Researcher: The target is a fibrillar collagen NC1 domain-containing protein from Alphaproteobacteria.

Target sequence: MGKAASLDRGLHRRLVDGLYLEAMVMADEARSYFDSGALPEDLAEEPLQRVAFACESLKVTTRLMHIIAWLLSQRAWQRGEIGDAELGEEKYRLGAAAQSDEGLVAAFPFAARSLVEASQELYARVARLQERIDLMLRPDGEERQSPARALMDRLSTSF

Starting minibinder: MRYEEEVRRLTRRAGALFDRFFEIARSSPDGDPKPSIRSALEVLEALADLRDAVRRLYDEVAREA

This is the structural model for those sequences.
């Protein structure tokens, strides 16, 4: 029984496919929005605000691209084209993405702020899924029990 | 202004990189995924360089404000 712990491949496929569609739709929306030069004229007159808008739009775009690249790797893994051990290689892991500056973003139009927030939420969801997959695919070389884990398990069984 | 031209240039380049990435992602299910993933990562590297350039421009403008 060399299976990684109880990963439901059907559930994983549905999650990955759903996230992929969500990420592609959001990326298309972000591309359309930021490409339109949507910054209001009063903000566009200030050089710092124009550059801030460009900077934050790049953070959103890069964040979404890291998400999509990771999902491509997951789809390849689902098809057996990337092996379980191979999936742990750095190039197949979720890339680090810069956080948006809340101070700068607060001055942006609602649509831009919404895209920033939505992209950060999606990135967080994908990061949590990667962590869950890491735990499920860990080889038996990891310690079966740690003191901290045993304590957490005892606390959790109160329900 | 001078910053206007540079912002437009950087924004146009970002758009081109996005379009390249989106094409890679849309076509990935039809072929070998490893070359597609490699190509997507190369675009991400170019975007990181562009982000650094935009950050440098921001710092210059902030210093002069």
């Amino acid at each position: 029984m060399g299976k990684a712990a109880s990963l439901d491949r059907g559930l994983h496929r549905r999650l990955v496919d759903g996230l992929y569609l969500e990420a592609m739709v959001m990326a298309d929306e972000a591309r359309s929005y930021f490409d339109s030069g949507a910054l209001p004229e009063d903000l566009a007159e200030e050089p710092l605000q124009r550059v801030a808008f460009a900077c934050e739009s790049l953070k959103v775009t890069t964040r979404l691209m890291h998400i999509i690249a990771w999902l491509l790797s997951q789809r390849a893994w689902q098809r057996g084209e990337i092996g379980d051990a191979e999936l742990g290689e750095e190039k197949y892991r979720l890339g680090a993405a810069a956080q948006s500056d809340e101070g700068l973003v607060a001055a942006f139009p609602f649509a831009a702020r919404s895209l920033v927030e939505a992209s950060q939420e999606l990135y967080a969801r994908v990061a949590r899924l990667q962590e869950r997959i890491d735990l499920m695919l860990r080889p038996d070389g990891e310690e079966r029990q740690s003191p901290a884990r045993a304590l957490m398990d005892r606390l959790s069984t109160s329900f | 202004m001078r910053y206007e031209e540079e912002v437009r240039r950087l924004t146009r380049r970002a758009g081109a990189l996005f379009d390249r990435f989106f094409e890679i992602a849309r076509s990935s299910p039809d072929g070998d995924p490893k070359p597609s993933i490699r190509s997507a990562l190369e675009v991400l590297e170019a975007l990181a360089d562009l982000r650094d350039a935009v950050r440098r421009l921001y710092d210059e403008v902030a210093r002069e404000a």

Modeller: The structures are computed, and every effect on binding is a prediction drawn from them, not a measurement.

Researcher: What happens if the binder takes lysine 34 to alanine, leucine 44 to tyrosine and alanine 62 to tyrosine?

Modeller: That is expected to hurt badly. Binder position 34 loses its salt bridge to the target's Glu86, and Tyr44 leaves the target's Met65 and His66 for Thr62 and Ala98. The binder's Tyr62 finds no lasting partner. The whole binder shifts, but the blame can't be assigned to one mutation.

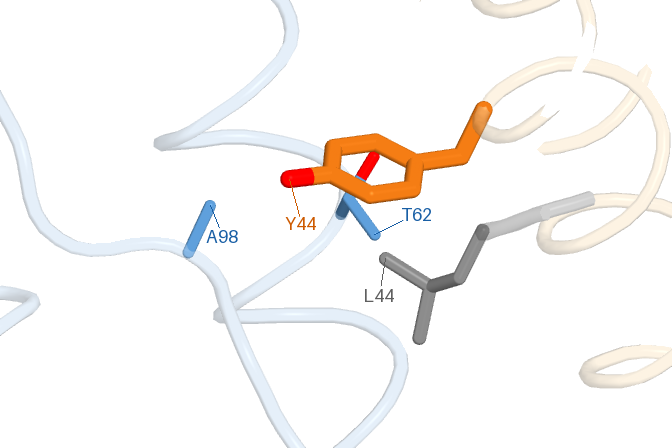
Leucine 44 to tyrosine near target Thr62 and Ala98, with the old binder overlaid on the new pose, the old side chain gray, the new one orange and target residues blue. Here and below, any dashes link polar atoms that lie close in one sampled model; the discussion ignores those that don't recur across predictions.

Researcher: What about valine 54 to leucine alone?

Modeller: It is expected to help, and this mutant becomes the parent sequence. Like valine, leucine rests against the target's Ala54, Cys55 and Leu58. Its longer side chain probably fills that nonpolar patch better, although the binder's Leu50 loosens its contact with Leu58.

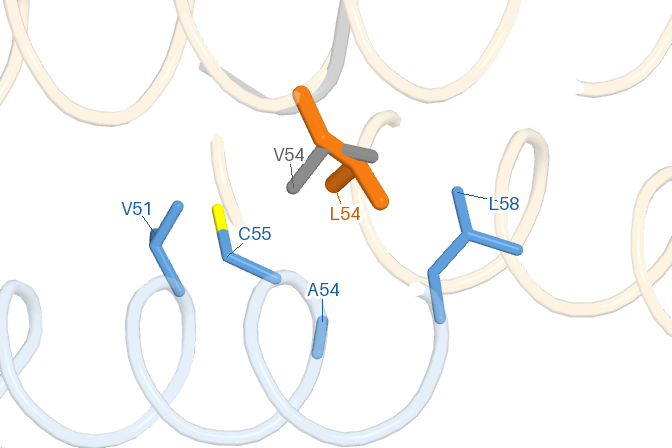
Valine 54 to leucine beside target Val51, Ala54, Cys55 and Leu58.

Researcher: And tyrosine 3 to phenylalanine, phenylalanine 21 to leucine and arginine 26 to lysine?

Modeller: Together they are expected to hurt. Binder position 3 lets go of the target's Pro47, while Leu21 keeps the target's Met65 and Ile68 but no longer reaches Ala69. Lys26 meets the target's Met24, as arginine does. Thinner hydrophobic coverage is a plausible cause.

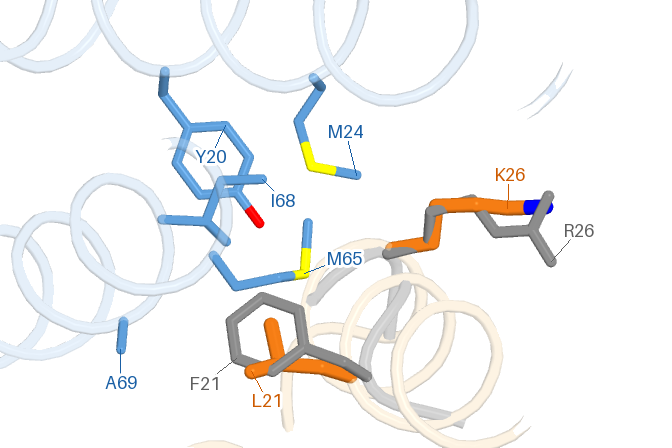
Phenylalanine 21 to leucine and arginine 26 to lysine, with target Met24, Met65, Ile68 and Ala69.

Researcher: How does a mutant with phenylalanine 21 to tyrosine, alanine 25 to valine and leucine 50 to methionine fare?

Modeller: It is expected to hurt considerably. The binder's Tyr21 hydrogen-bonds to the backbone of target Met65 but gives up Ala69. Val25 leans on the target's Tyr20 without alanine's backbone hydrogen bond to it, and Met50 stays peripheral. New polar contacts elsewhere, including binder Arg26 with target Asp28, apparently don't compensate.

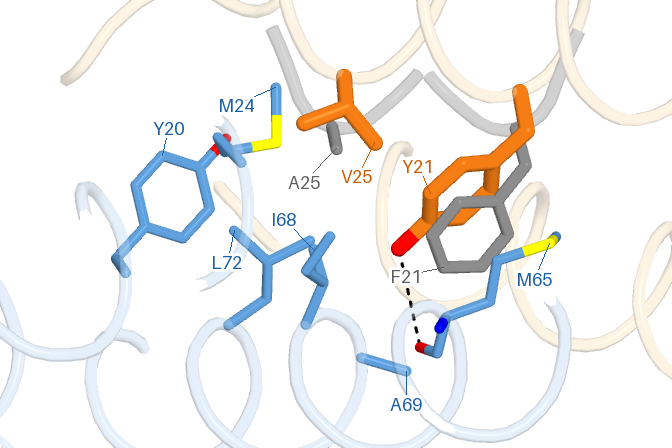
Phenylalanine 21 to tyrosine and alanine 25 to valine, with target Tyr20, Met24, Met65 and Ile68.

Researcher: Suppose we combine arginine 26 to methionine, lysine 34 to alanine and tyrosine 58 to histidine.

Modeller: The combination is expected to hurt. Met26 still touches the target's Met24, but Ala34 cannot pair with its Glu86. The binder's His58 keeps tyrosine's target neighbours, Leu48, Val51, Ala52 and Leu104, though a smaller, more polar ring may suit that greasy patch less well.

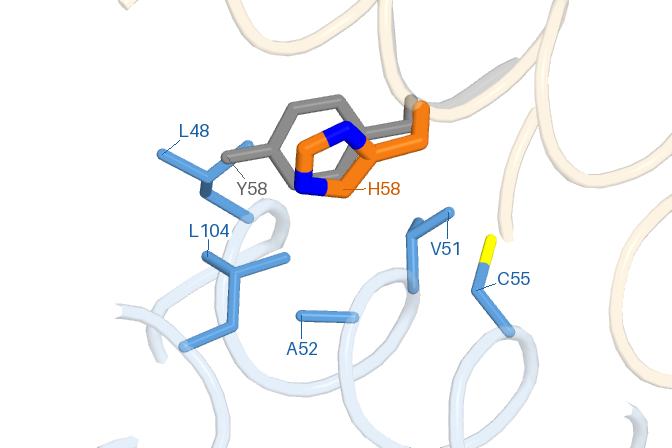
Tyrosine 58 to histidine among target Leu48, Val51, Ala52 and Leu104.

Researcher: What do arginine 26 to tyrosine, leucine 41 to glutamate and alanine 62 to glycine do?

Modeller: They are expected to hurt severely, and the contacts explain little. Binder positions 26 and 41 keep the target's Met24 and Lys91 respectively, though Glu41 forms no salt bridge. Gly62 only grazes the target's Leu48, which alanine rests against. Losing leucine's nonpolar bulk could matter, and glycine tends to weaken helices.

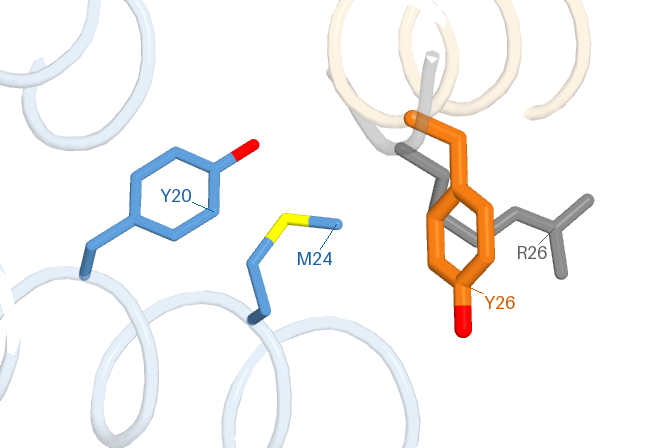
Arginine 26 to tyrosine near target Tyr20 and Met24.

Researcher: How about glutamate 4 to lysine, phenylalanine 21 to tyrosine and leucine 41 to lysine?

Modeller: This mutant is expected to hurt binding a great deal. The binder's Lys4 puts positive charge beside the target's Arg50, and Lys41 lies against the target's Lys91, so repulsion may contribute. Tyr21 hydrogen-bonds to the backbone of target Met65 and Ala69 but loses its side-chain packing with Ala69.

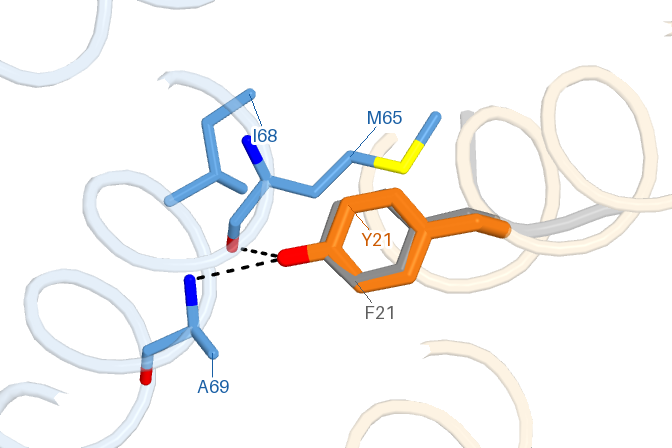
Phenylalanine 21 to tyrosine beside target Met65, Ile68 and Ala69.

Researcher: And arginine 26 to lysine, leucine 44 to tryptophan and tyrosine 58 to serine?

Modeller: Those are expected to hurt heavily. The binder moves, with Trp44 abandoning the target's Met65 and His66 for Glu90. Ser58 loses tyrosine's hydrophobic patch, Lys26 leaves the target's Met24, and binder Lys34 parts from target Glu86. Too much bulk at 44 and too little at 58 could both contribute.

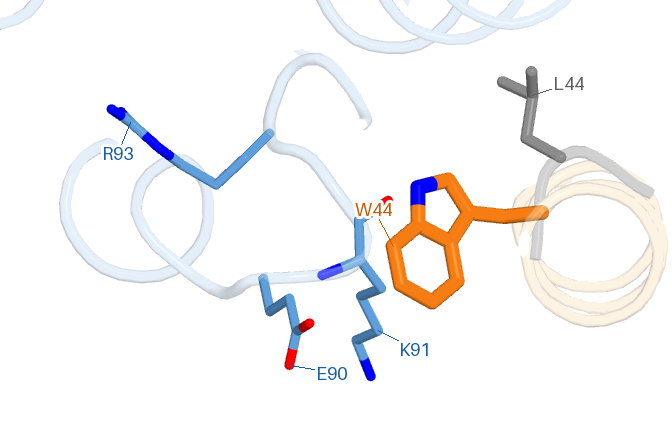
Leucine 44 to tryptophan near target Glu90, Lys91 and Arg93, with the old binder overlaid on the new pose.

Researcher: What of phenylalanine 21 to tyrosine with leucine 54 to methionine and alanine 62 to methionine?

Modeller: Binding is expected to be hurt substantially. Both new methionines keep their positions' target partners, while the binder's Tyr21 again trades packing against target Ala69 for backbone hydrogen bonds. Tyr21 recurs in mutants that fare very poorly, suggesting its hydroxyl fits this nonpolar site badly, but it is never isolated.

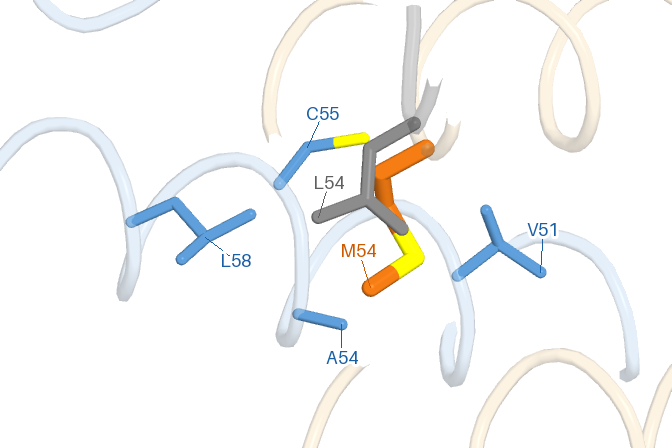
Leucine 54 to methionine beside target Ala54, Cys55 and Leu58.

Researcher: What does alanine 62 to tyrosine do by itself?

Modeller: It is expected to make little difference. Tyrosine touches the target's Leu48 just as alanine does, so this end of the binder's second helix seems to have room for a ring without profiting from it.

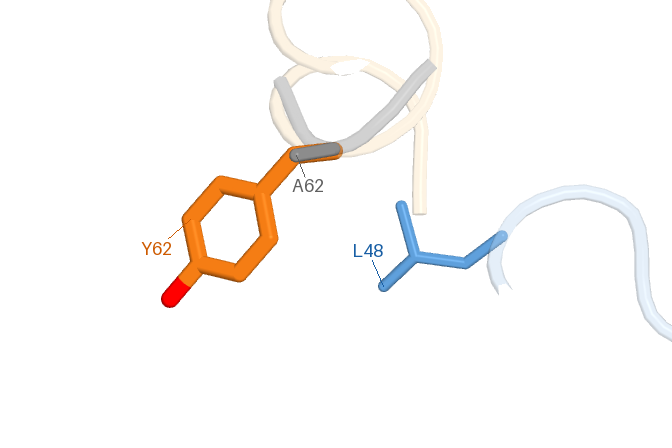
Alanine 62 to tyrosine next to target Leu48.

Researcher: And tyrosine 3 to phenylalanine by itself?

Modeller: No real change is expected. Either ring lies against the target's Pro47, so the hydroxyl looks dispensable. That points to the mutations at binder positions 21 and 26, or their combination with this one, for the earlier loss.

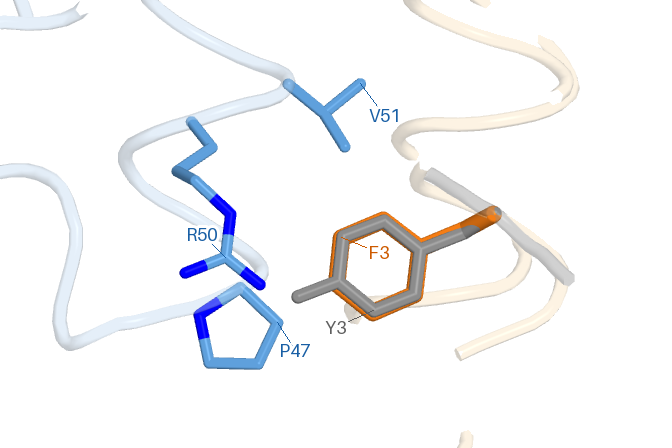
Tyrosine 3 to phenylalanine near target Pro47, Arg50 and Val51.

Researcher: What about leucine 47 to histidine, arginine 51 to glutamate and leucine 57 to methionine?

Modeller: These are expected to help, and all three enter the parent sequence. The binder's Leu47 touches only target Met65, whereas His47 also reaches Leu58 and hydrogen-bonds to Thr61 and Thr62. Glu51 replaces a loosely engaged arginine, lying against the target's Leu58 and Lys59 and hydrogen-bonding to Thr62. Met57 keeps the target's Val51. Giving the threonine hydroxyls polar partners may explain the gain, though no single mutation can claim it.

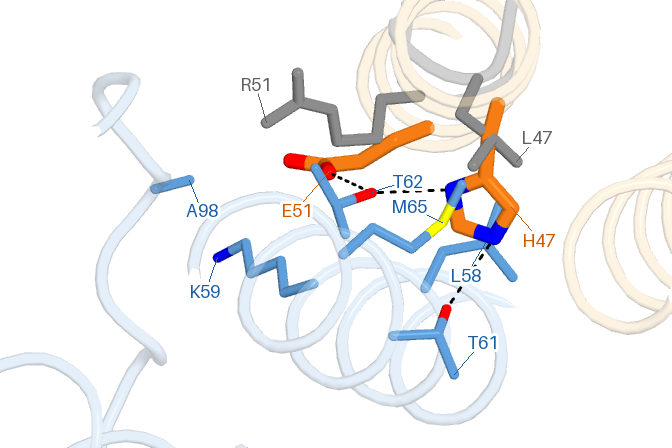
Leucine 47 to histidine and arginine 51 to glutamate, with target Leu58, Lys59, Thr61, Thr62 and Met65.

Researcher: From there, what do phenylalanine 22 to tyrosine, arginine 26 to alanine and arginine 38 to aspartate bring?

Modeller: They are expected to leave binding about where it is. The binder's Tyr22 adds target Arg31 to phenylalanine's partners, Met24, Ala27 and Asp28, and position 26 stays marginal. Asp38 forms a new salt bridge with the target's Lys91, but such pairs often earn little, since charges interact well with water already.

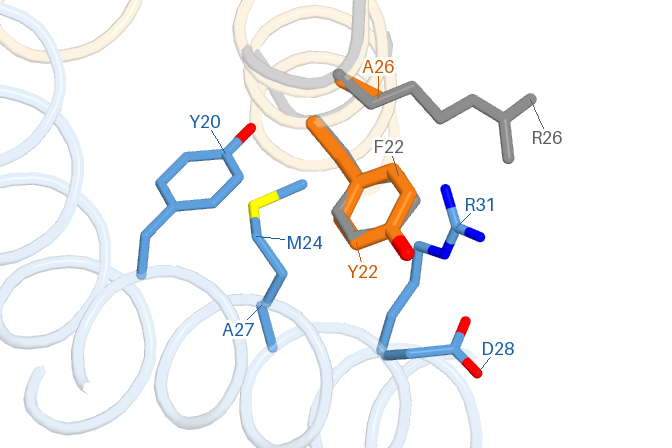
Phenylalanine 22 to tyrosine and arginine 26 to alanine, with target Met24, Ala27, Asp28 and Arg31.

Researcher: Does serine 36 to alanine matter?

Modeller: It is expected to be neutral. Neither side chain makes a consistent contact with the target.

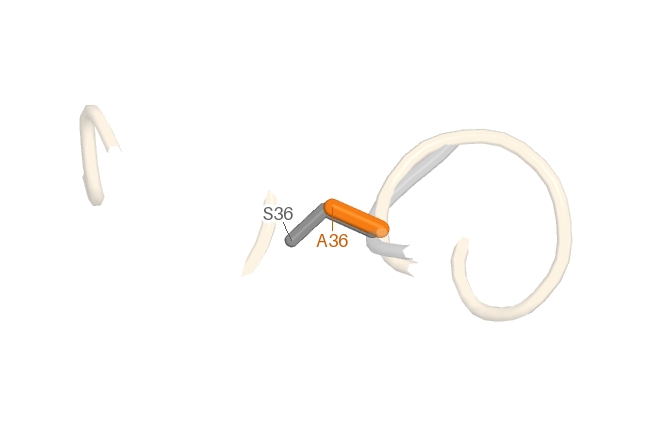
Serine 36 to alanine, with no target residue near enough to draw.

Researcher: What if serine 36 to alanine comes with phenylalanine 22 to tyrosine and valine 61 to leucine?

Modeller: The mutant is expected neither to help nor to hurt. The binder's Tyr22 again reaches target Arg31, and Ala36 stays clear of the interface. Leu61 keeps the target's Leu48 but loses Pro47. These exchanges may be minor or may cancel.

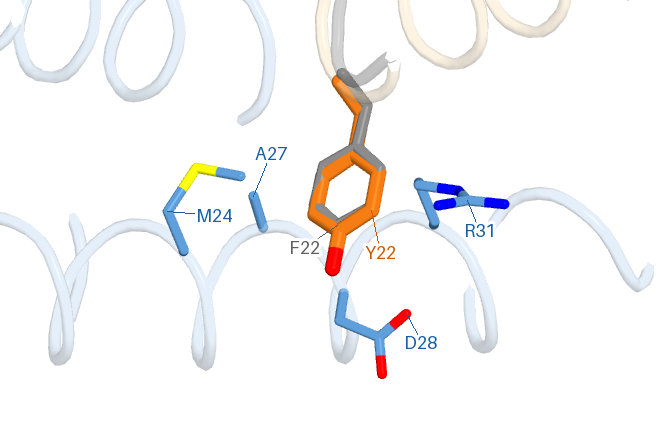
Phenylalanine 22 to tyrosine beside target Met24, Ala27, Asp28 and Arg31.

Researcher: And leucine 44 to tyrosine on its own?

Modeller: That single mutation is expected to hurt sharply. Leucine sits against the target's Met65 and His66, while tyrosine keeps His66 but swaps Met65 for Thr62. The site probably suits a compact aliphatic side chain better than a large ring, which also fits the earlier tyrosine and tryptophan mutants.

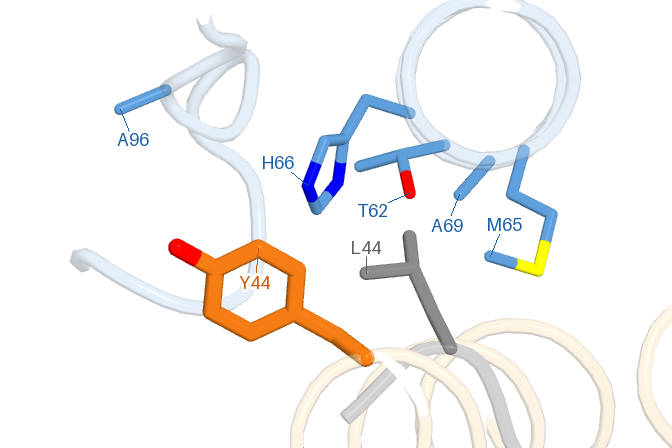
Leucine 44 to tyrosine near target Thr62, Met65 and His66.

Researcher: How do phenylalanine 18 to leucine, phenylalanine 21 to glutamate and alanine 25 to serine turn out?

Modeller: They are expected to hurt a lot. The binder's Leu18 keeps target Ala27, Arg31 and Met65 but loses Thr61. Glu21 loses target Ala69 and sets a charge against the nonpolar Met65 and Ile68. Ser25 still hydrogen-bonds to the target's Tyr20 but leaves Met24. Removing both rings probably costs much hydrophobic burial.

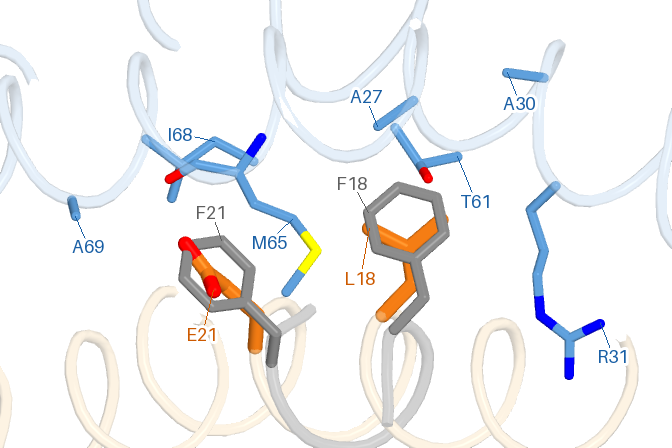
Phenylalanine 18 to leucine and phenylalanine 21 to glutamate, with target Ala27, Arg31, Thr61, Met65 and Ile68.

Researcher: What about phenylalanine 22 to tyrosine, alanine 25 to phenylalanine and leucine 54 to isoleucine?

Modeller: This set is expected to hurt. The binder's Tyr22 gains target Arg31 and a hydrogen bond to Asp28 but loses Met24. Phe25 adds packing with the target's Tyr20 and Ile68, and Ile54 keeps leucine's partners. The contacts don't clearly explain the loss, but since other Tyr22 mutants are neutral, crowding at 25 or altered branching at 54 seems likelier.

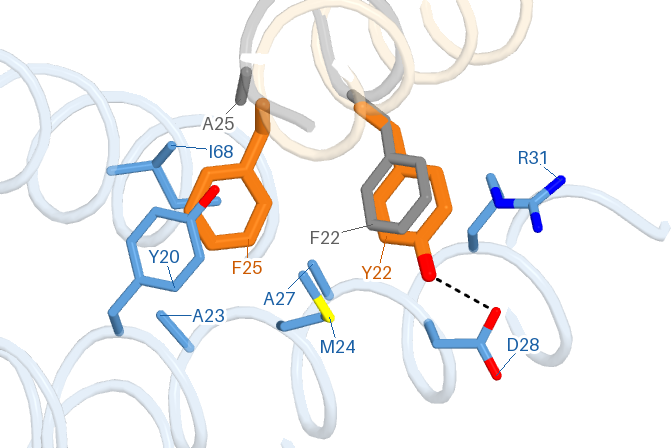
Alanine 25 to phenylalanine and phenylalanine 22 to tyrosine, with target Tyr20, Met24, Asp28, Arg31 and Ile68.

Researcher: And alanine 14 to valine, aspartate 32 to arginine and isoleucine 37 to valine?

Modeller: They are expected to hurt greatly. The binder's Val14 keeps target Leu58, Val37 keeps target Leu72 and Tyr92, and Arg32 even removes a like-charge encounter with target Glu81. However, binder His47 no longer rests against target Thr61, nor Glu51 against target Lys59. The central fit may be disturbed, though the cause is unclear.

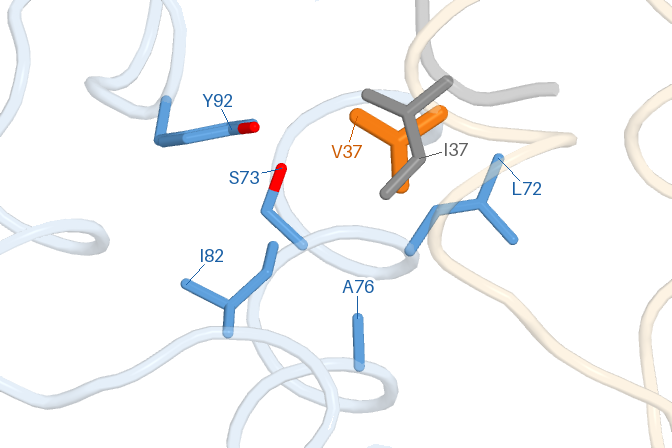
Isoleucine 37 to valine among target Leu72, Ser73, Ala76, Ile82 and Tyr92.

Researcher: Which design comes out best overall?

Modeller: The parent sequence carrying valine 54 to leucine, leucine 47 to histidine, arginine 51 to glutamate and leucine 57 to methionine. Together these are expected to help greatly relative to the start, and the modelled interface is confident.

Final sequence: MRYEEEVRRLTRRAGALFDRFFEIARSSPDGDPKPSIRSALEVLEAHADLEDALRRMYDEVAREA

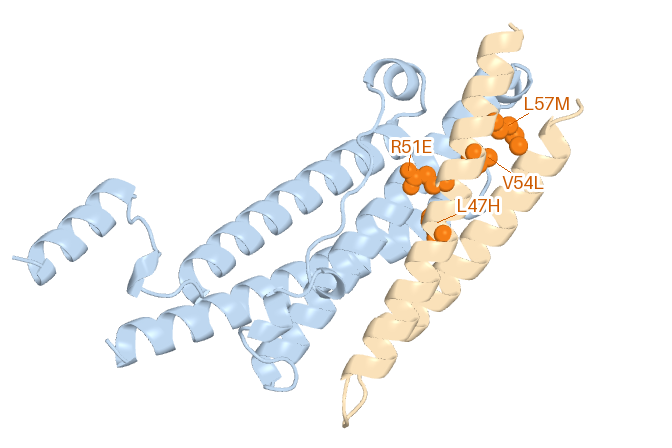
The final complex, with the target pale blue, the binder pale orange and side chains that differ from the start as orange spheres.

Researcher: So what does this target want from a binder?

Modeller: The predictions favor hydrophobic coverage around the target's Met65, from binder Phe18, Phe21 and Leu44. Further along, they favor binder Leu54 against target Ala54, Cys55 and Leu58, and binder Tyr58 over target Leu48, Val51, Ala52 and Leu104. Between these patches, they favor hydrogen-bonding side chains at the target's Thr61 and Thr62, supplied by His47 and Glu51 in a mutant that also carries Met57. The best model also pairs binder Glu4, Asp19 and Lys34 with target Arg50, Arg31 and Glu86 respectively.

The clearest thing to avoid is a large ring at binder position 44. Less certainly, because these changes come in combinations, the predictions disfavor replacing Phe21, enlarging Ala25, shrinking Tyr58, charging position 41 or dropping the Lys34 salt bridge. Binder positions 3, 22, 36 and 62 accept some substitutions with no predicted gain.